# Minibinder mutations against a Rhodobacterales TetR-family regulator

The target was a TetR-family transcriptional regulator from Rhodobacterales.

Target sequence: MARPRKQDARDLRLLAIDAAISLLTQRESPDLSMAEVARMIGCSAPALYAHFADKDDLLDTVRQTVLERQTAGKKRRYERPTKSALENLADGGHAYLDNAARAPAIYRLIYCRTPKSEEATEAVSHPALTALARGVAACQAEGYATEHAPEEVARMLWSMVHGAALLALDSAEGQRADAWRDAHRCVDLAMALIRSEDAGRLGIPISVPSKTEGPKR

Starting binder: MTEKEKAIKRLERLRKIIKIIKKNSKDEPEAAKSLNMLYNYLLLIIQDYDDDDEIIEKAKKILEEAEK

This is the structural model for those sequences.
């Protein structure tokens, strides 16, 4: 029996990842079987196990893959030439919530499941916040929220939309539409805060500038 | 590889999966059930690339092929 070429083996691995994502977009929990995935892509179970040690290994890979793709999508949105940086940031927040609502199992896989490997955890979480911070920095170049580090603003924004998504996902079925509407309104309110020219206009004291006067002991 | 090139390759893989499902399904209702799993994923790709006419047109063509 001829051994598969390196390109053919890589193609099967990528097919399995996309098949697993497809399965999960129909589900509330990140639950799948290796047999289902193998059937979808027309391979044997042993062929699939050549790429993934078990179901958890596949799910960890899917988690990492989806978060990398979402991070790249955020970067694309924050750099759109026909929109302001603030509009791009808002679009990103609304898209984040739309993704969570459309694919609850995927959202829970990313944020509610402990990954098996340290590498999957590190690769997934840091790039997502970095992409959001770049979107904030673009807003700062347009004069918004300039008094704070872009990473600090990004962490606040992510905390707000993550909390809003969790509240909506955990809502009773009869209240879920209202909860998603409230989550999207939360994005709109966050944009209004960033649009404010001065934190002091919101009644928030600005720190005495000893931190911004250059190096002191 | 650019993010657009990666997205195009992803769409090509989804087209392969659609062909495999259609080939291996015992009847048209079973194929339709299996293909519904791909619609949400295709919509997520369209949402991520809603400013790219080439990606949108390719995704729409894949959806049309799935329905035939």
């Amino acid at each position: 029996m001829a051994r598969p070429r390196k390109q053919d083996a890589r193609d099967l691995r990528l097919l399995a990842i996309d098949a697993a994502i497809s399965l999960l977009t129909q589900r509330e929990s990140p639950d799948l079987s290796m047999a289902e995935v193998a059937r979808m892509i027309g391979c044997s179970a042993p062929a699939l196990y050549a790429h993934f040690a078990d179901k958890d290994d596949l799910l960890d890979t899917v988690r990492q893959t989806v978060l990398e793709r979402q991070t790249a999508g955020k970067k694309r949105r924050y750099e759109r030439p026909t929109k302001s940086a603030l509009e791009n940031l808002a679009d990103g927040g609304h898209a984040y919530l739309d993704n969570a609502a459309r694919a609850p199992a995927i959202y829970r896989l990313i944020y509610c499941r402990t990954p098996k490997s340290e590498e999957a955890t590190e690769a997934v979480s840091h790039p997502a916040l970095t992409a959001l911070a770049r979107g904030v920095a673009a807003c700062q170049a347009e004069g918004y929220a300039t008094e704070h580090a872009p990473e600090e603003v990004a962490r606040m924004l992510w905390s707000m939309v993550h909390g809003a998504a969790l509240l909506a996902l955990d809502s009773a079925e009869g209240q879920r539409a209202d909860a998603w509407r409230d989550a999207h309104r939360c994005v709109d309110l966050a944009m209004a805060l960033i649009r404010s020219e001065d934190a002091g206009r919101l009644g928030i004291p600005i720190s005495v500038p000893s931190k911004t006067e250059g190096p002191k002991r | 590889m650019t993010e657009k090139e990666k997205a195009i390759k992803r769409l090509e893989r989804l087209r392969k999966i659609i062909k495999i499902i259609k080939k291996n399904s015992k009847d048209e209702p079973e194929a339709a059930k299996s293909l519904n799993m791909l619609y949400n994923y295709l919509l997520l790709i369209i949402q991520d690339y809603d400013d790219d006419d080439e990606i949108i047109e390719k995704a729409k063509k894949i959806l049309e092929e799935a329905e035939k």

All structures and verdicts on binding here came from computation, not from experiment.

## Round 1: p.Arg13Gln, p.Ile17Val, p.Tyr41Ile, p.Leu44Asn

The calculation rated this variant level with the start, which remained the working design. In binder helix 1, Gln13 traded arginine's salt bridge with target Asp18 for backbone hydrogen bonds to target Asp11 and Leu15, while Val17 kept fewer contacts. In helix 2, Ile41 lost tyrosine's hydrogen bonds and Asn44 disengaged. The pose shifted, and a new salt bridge from binder Arg10 to target Asp18 may have compensated.

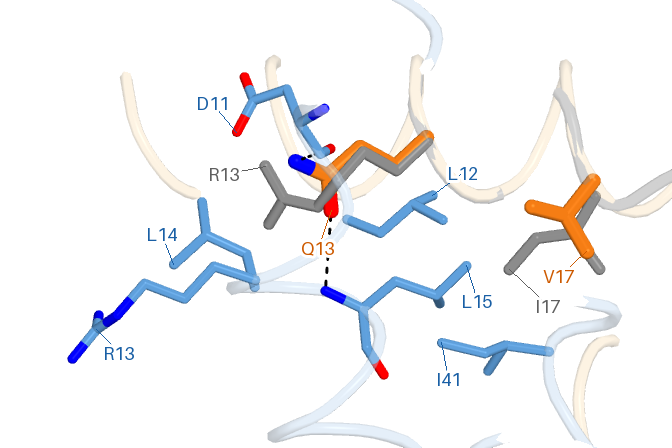
Mutations p.Arg13Gln and p.Ile17Val near target Asp11, Leu15 and Ile41, with old side chains gray, new ones orange and target residues blue. Dashes in these pictures mark polar contacts in a single prediction; the text counts only contacts that most of the models share.

## Round 2: p.Arg10Tyr, p.Arg13Leu, p.Asn24Ser, p.Met37Asn

This set was far inferior by the score, yielding no reliable pose. It removed both arginines near target Asp18 and Arg69, and put a polar amide where binder Met37 had rested against target Ser22, Leu23 and Gln26. No single cause could be separated.

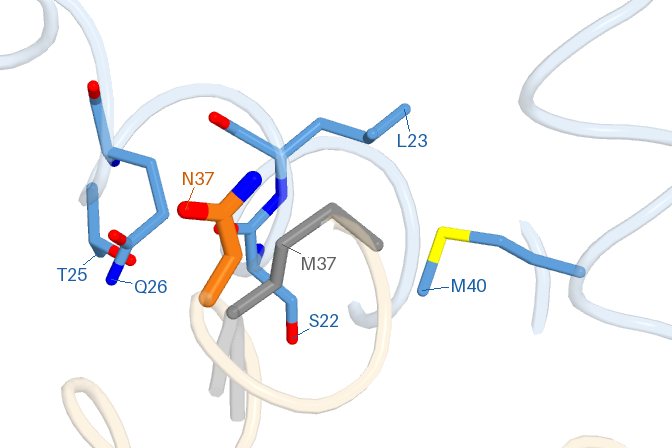
Mutation p.Met37Asn beside target Ser22, Leu23 and Gln26.

## Round 3: p.Arg10Gln, p.Leu44Ala, p.Tyr49Leu, p.Asp52Asn

The calculation strongly disfavored these mutations and could not place the binder confidently. Binder Arg10, Leu44 and loop residue Tyr49 had lain against target Arg69, Arg102 and Arg76, respectively. Shrinking all three together may have removed too much contact surface.

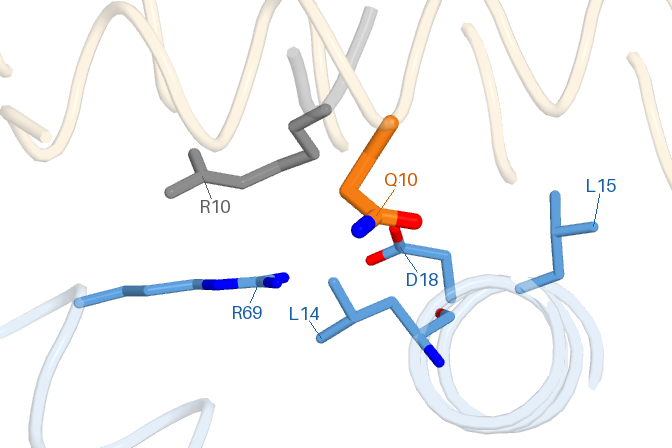
Mutation p.Arg10Gln near target Asp18 and Arg69.

## Round 4: p.Met37Ala, p.Leu38Thr

The pair was superior by the score and became the working design. In helix 2, Ala37 gave up target Leu23 but kept Ser22, Gln26 and a backbone hydrogen bond to Thr25. Thr38 only grazed target Ser22, against which leucine had packed. Smaller side chains may have let the helix settle, since binder Ser34 now reached target Met40 and binder Asn40 gained another hydrogen bond to Thr25.

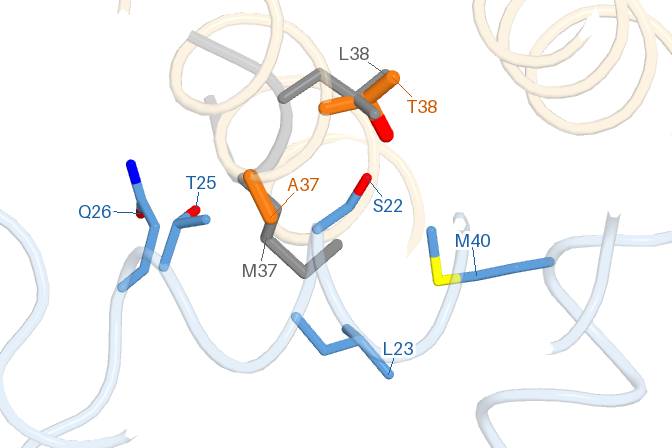
Mutations p.Met37Ala and p.Leu38Thr facing target Ser22, Thr25 and Gln26.

## Round 5: p.Arg13Trp, p.Ile20Val

These two scored as far inferior to the working design, with no dependable pose. Tryptophan could not reproduce binder Arg13's salt bridge with target Asp18, and valine shortened the side chain touching target Ile41. Either could have mattered.

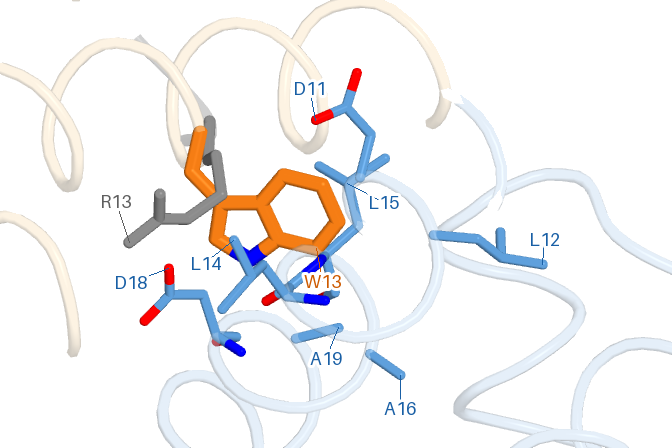
Mutation p.Arg13Trp among target Leu14, Leu15 and Asp18.

## Round 6: p.Arg13Tyr, p.Asp48Glu

The variant was heavily disfavored by the calculation. Binder Tyr13 still lay against target Leu14 and Leu15, but exchanged the Asp18 salt bridge for a hydrogen bond to Asp11. The pose moved, and binder Lys16 and Asn40 lost contacts. Glu48 kept aspartate's backbone hydrogen bond to target Arg76, making the rigid ring at 13 the likelier cause.

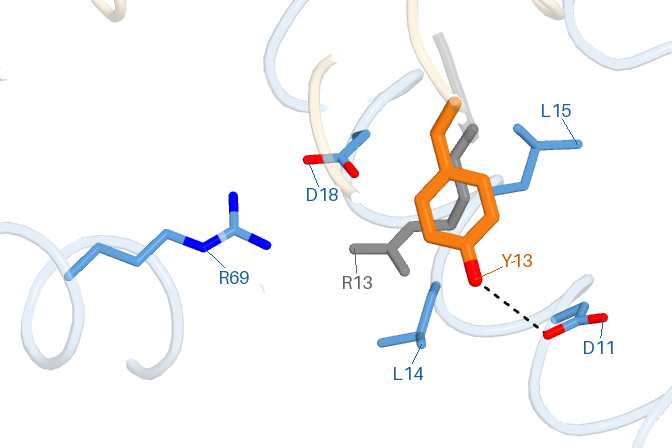
Mutation p.Arg13Tyr near target Asp11, Leu15 and Asp18.

## Round 7: p.Lys16Leu, p.Asp48Glu

The score was essentially unchanged, so the working design stood. Binder Leu16 kept lysine's contact with target Leu15 and added target Arg10. Glu48 again preserved the backbone bond to target Arg76, and its tolerance here strengthened the suspicion of Tyr13 in round 6.

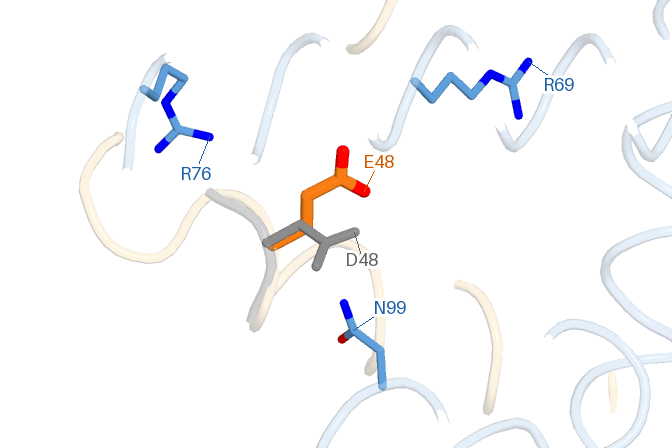
Mutation p.Asp48Glu near target Arg69 and Arg76.

## Round 8: p.Ile20Arg, p.Leu44Arg

By the score, the double arginine variant was far inferior, and its placement was uncertain. Binder Ile20 had touched target Ile41, and Leu44 had touched target Thr25 and Arg102. The mutations plausibly put one charge against a nonpolar residue and another beside a like charge.

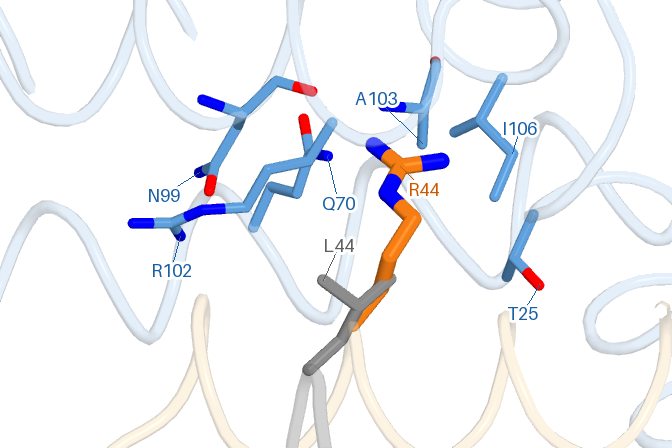
Mutation p.Leu44Arg near target Thr25 and Arg102.

## Round 9: p.Ile20Met, p.Tyr49Gln

The calculation showed no real preference, and neither mutation was kept. Binder Met20, nonpolar like isoleucine, maintained the contact with target Ile41. Gln49 let go of target Arg76, suggesting that the tyrosine's contact was dispensable.

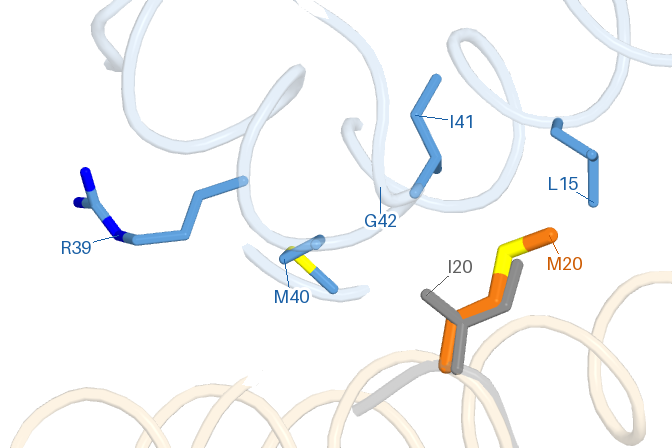
Mutation p.Ile20Met beside target Met40 and Ile41.

## Round 10: p.Arg10Asn, p.Ala37Leu

This pair was sharply disfavored, and no convincing complex emerged. Branched Leu37 may have crowded target Ser22 and Gln26, where alanine had fitted and flexible methionine had been tolerated. However, binder Arg10, which had lain against target Arg69, was also replaced in two earlier variants without a reliable pose.

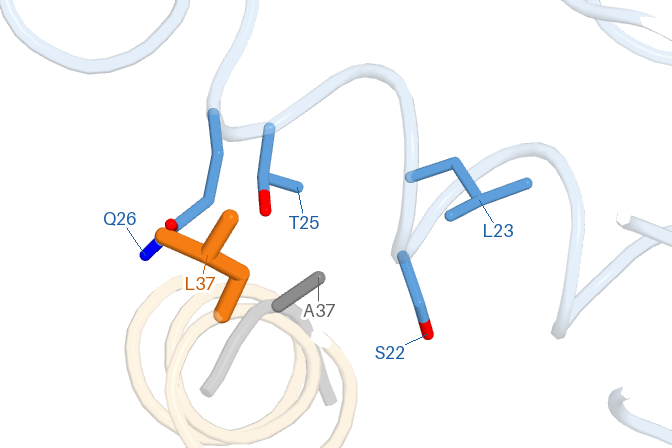
Mutation p.Ala37Leu facing target Ser22, Thr25 and Gln26.

## Round 11: p.Asn24Leu, p.Glu30Tyr, p.Asn36Thr, p.Asn40Tyr

The score placed these far below the working design, without a trustworthy pose. Binder positions 24, 30 and 36 had only brushed the target, whereas Asn40 had hydrogen-bonded to target Thr25. A bulky ring may not have fitted there, though this was not tested alone.

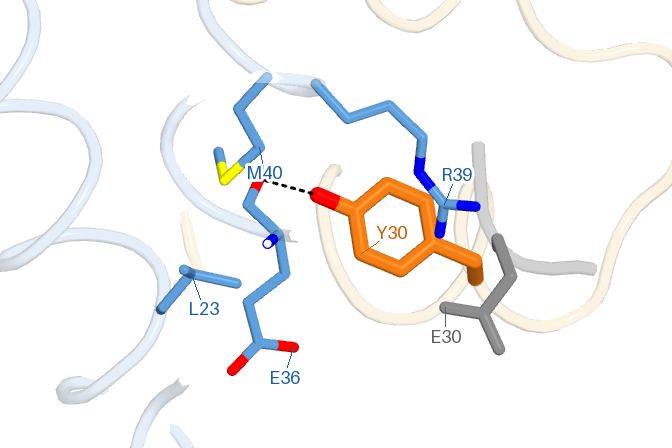
Mutation p.Glu30Tyr near target Glu36 and Arg39.

## Round 12: p.Leu14Phe, p.Ile21Val

These helix 1 mutations proved much inferior by the score. Binder Phe14 pressed against target Asp18, which leucine had only skimmed, while Val21 retained the contact with target Met40. Binder Asn40 lost its contacts with target Thr25 and Gln26. The larger ring may have disturbed how the helices sat, but the contacts did not clearly explain so large a drop.

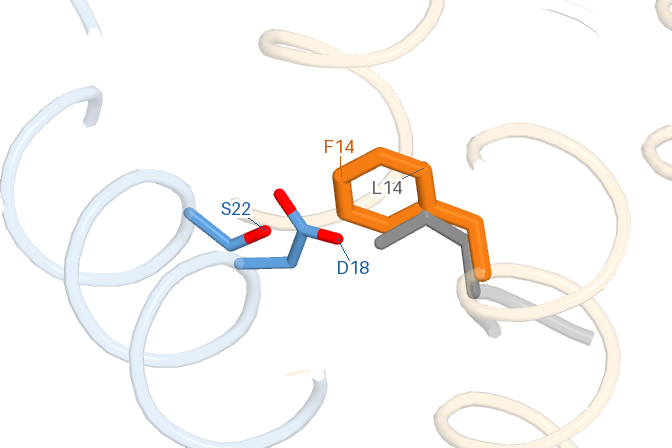
Mutation p.Leu14Phe beside target Asp18 and Ser22.

## Round 13: p.Leu14Ile, p.Ile17Gln, p.Ser34Arg, p.Gln47Arg

The calculation strongly disfavored the combination. Binder Ile14 made no lasting contact, polar Gln17 lost isoleucine's contact with target Leu15, and Asn40 again lost its hydrogen bonds. Binder Arg34 and Arg47 sat near target Arg39 and Arg102, respectively, so repulsion may have outweighed the new hydrogen bonds at 47.

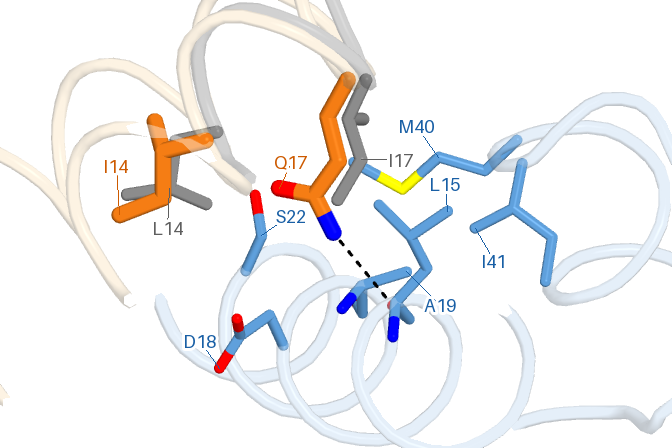
Mutations p.Ile17Gln and p.Leu14Ile near target Leu15, Asp18 and Ala19.

## Round 14: p.Ser34Phe, p.Asn40Gly, p.Gln47Tyr, p.Asp48Glu

The calculation favored these helix 2 mutations, and all four entered the working design. Where serine had touched only target Met40, Phe34 also covered Leu23, Glu36 and Arg39, whose nonpolar portions suit an aromatic ring. Binder Tyr47 lay against target Arg102, trading glutamine's hydrogen bond there for a backbone bond to Arg77. The longer Glu48 formed a salt bridge with target Arg69, which it had not done in rounds 6 and 7.

Binder Gly40 surrendered the hydrogen bonds to target Thr25, so those were apparently not essential. The gain could not be assigned to one mutation.

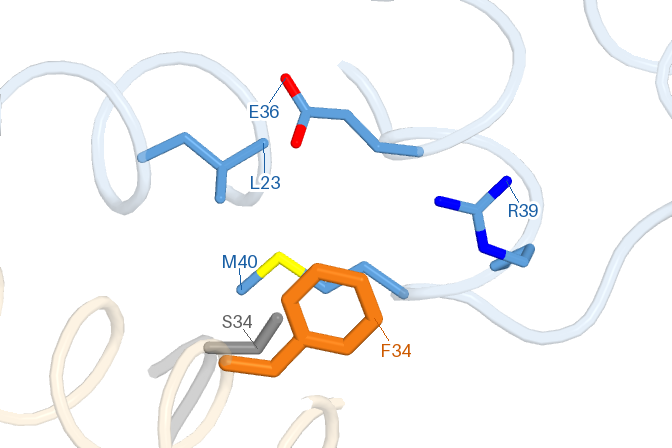
Mutation p.Ser34Phe against target Leu23, Glu36, Arg39 and Met40.

## Round 15: p.Glu3Trp, p.Arg13Tyr, p.Thr38Leu, p.Leu44Ser

Far inferior by the score, this variant had no well-defined pose. It put tryptophan at the contact with target Ala72, restored bulk at binder position 38 and shrank the side chain touching target Thr25, Arg102 and Ala103. Tyr13 again removed the arginine paired with target Asp18, making it one suspect among several.

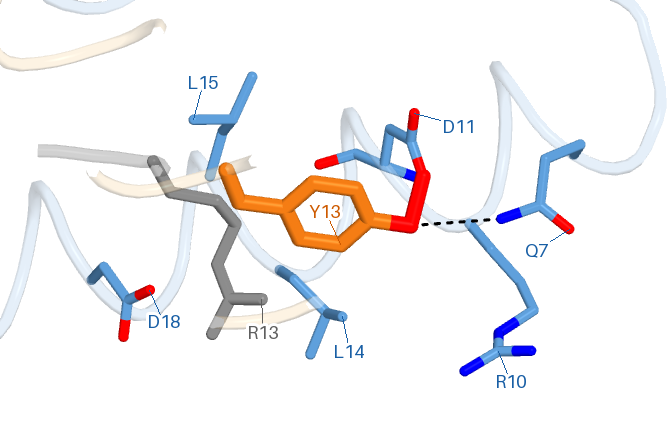
Mutation p.Arg13Tyr near target Leu14, Leu15 and Asp18.

## Round 16: p.Ile21Leu, p.Tyr41Leu, p.Tyr47Trp, p.Glu48Asp

These were disfavored by a wide margin. Binder Leu21 still touched target Met40, but Leu41 lost tyrosine's contact with Asp18 and hydrogen bond to Arg69. Binder Trp47 left target Arg102, and the shorter Asp48 no longer reached Arg69. Because Ile41 and Asp48 had each been tolerated earlier, the cost probably reflected accumulated losses.

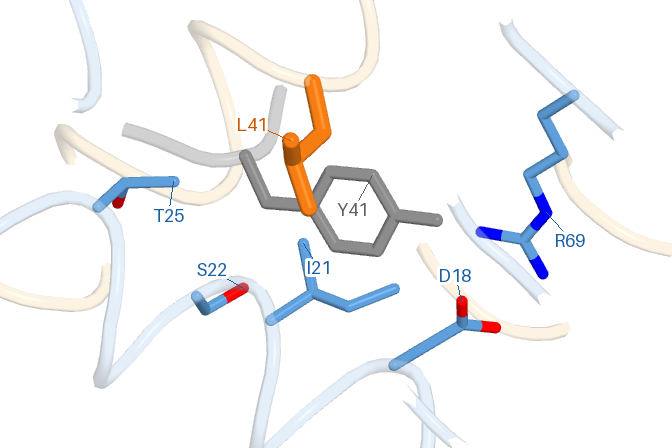
Mutation p.Tyr41Leu near target Asp18, Ile21, Ser22 and Arg69.

## Round 17: p.Phe34Leu, p.Tyr47Glu

The pair was inferior by the score and was set aside. Binder Leu34 held target Arg39 and Met40 but lost Leu23 and Glu36. Binder Glu47 gained a salt bridge with target Arg102, while its backbone bond to Arg77 and Glu48's bridge to Arg69 disappeared. One new charge pair apparently did not repay those losses.

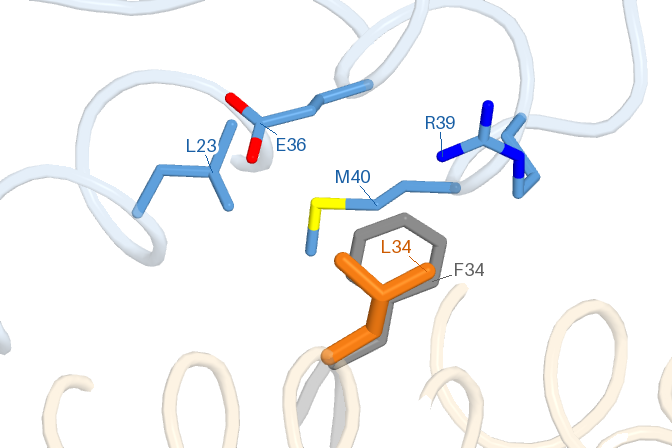
Mutation p.Phe34Leu beside target Leu23, Glu36, Arg39 and Met40.

## The final design

The best design came from round 14 and carried p.Ser34Phe, p.Met37Ala, p.Leu38Thr, p.Asn40Gly, p.Gln47Tyr and p.Asp48Glu. It was far superior to the start by the score, with a confidently predicted interface.

Final binder: MTEKEKAIKRLERLRKIIKIIKKNSKDEPEAAKFLNATYGYLLLIIYEYDDDDEIIEKAKKILEEAEK

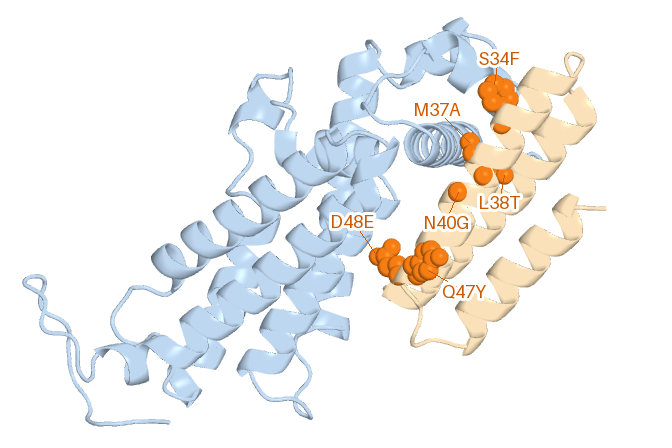
The final complex, with the target pale blue, the binder pale orange and side chains that differ from the start as orange spheres.

## What the target wanted from a binder

Mutations were always tested in groups, so these preferences were inferences. On binder helix 1, the predictions favored keeping Arg10 against target Arg69 and Arg13 paired with target Asp18, although Gln13 was tolerated. They also favored nonpolar side chains at 17, 20 and 21 over target Leu15, Met40 and Ile41.

On helix 2, they favored an aromatic ring at 34 over target Leu23 and Met40, and small residues at 37, 38 and 40 facing target Ser22 to Gln26. Tyr41, Leu44, Tyr47 and a long acidic side chain at 48 completed the interface, chiefly around target Arg69, Arg77 and Arg102.

The calculation disfavored variants with rings at binder positions 13 or 14, leucine at 37, or arginine at 20, 34, 44 or 47, where the added charge faced a nonpolar patch or the target's own arginines.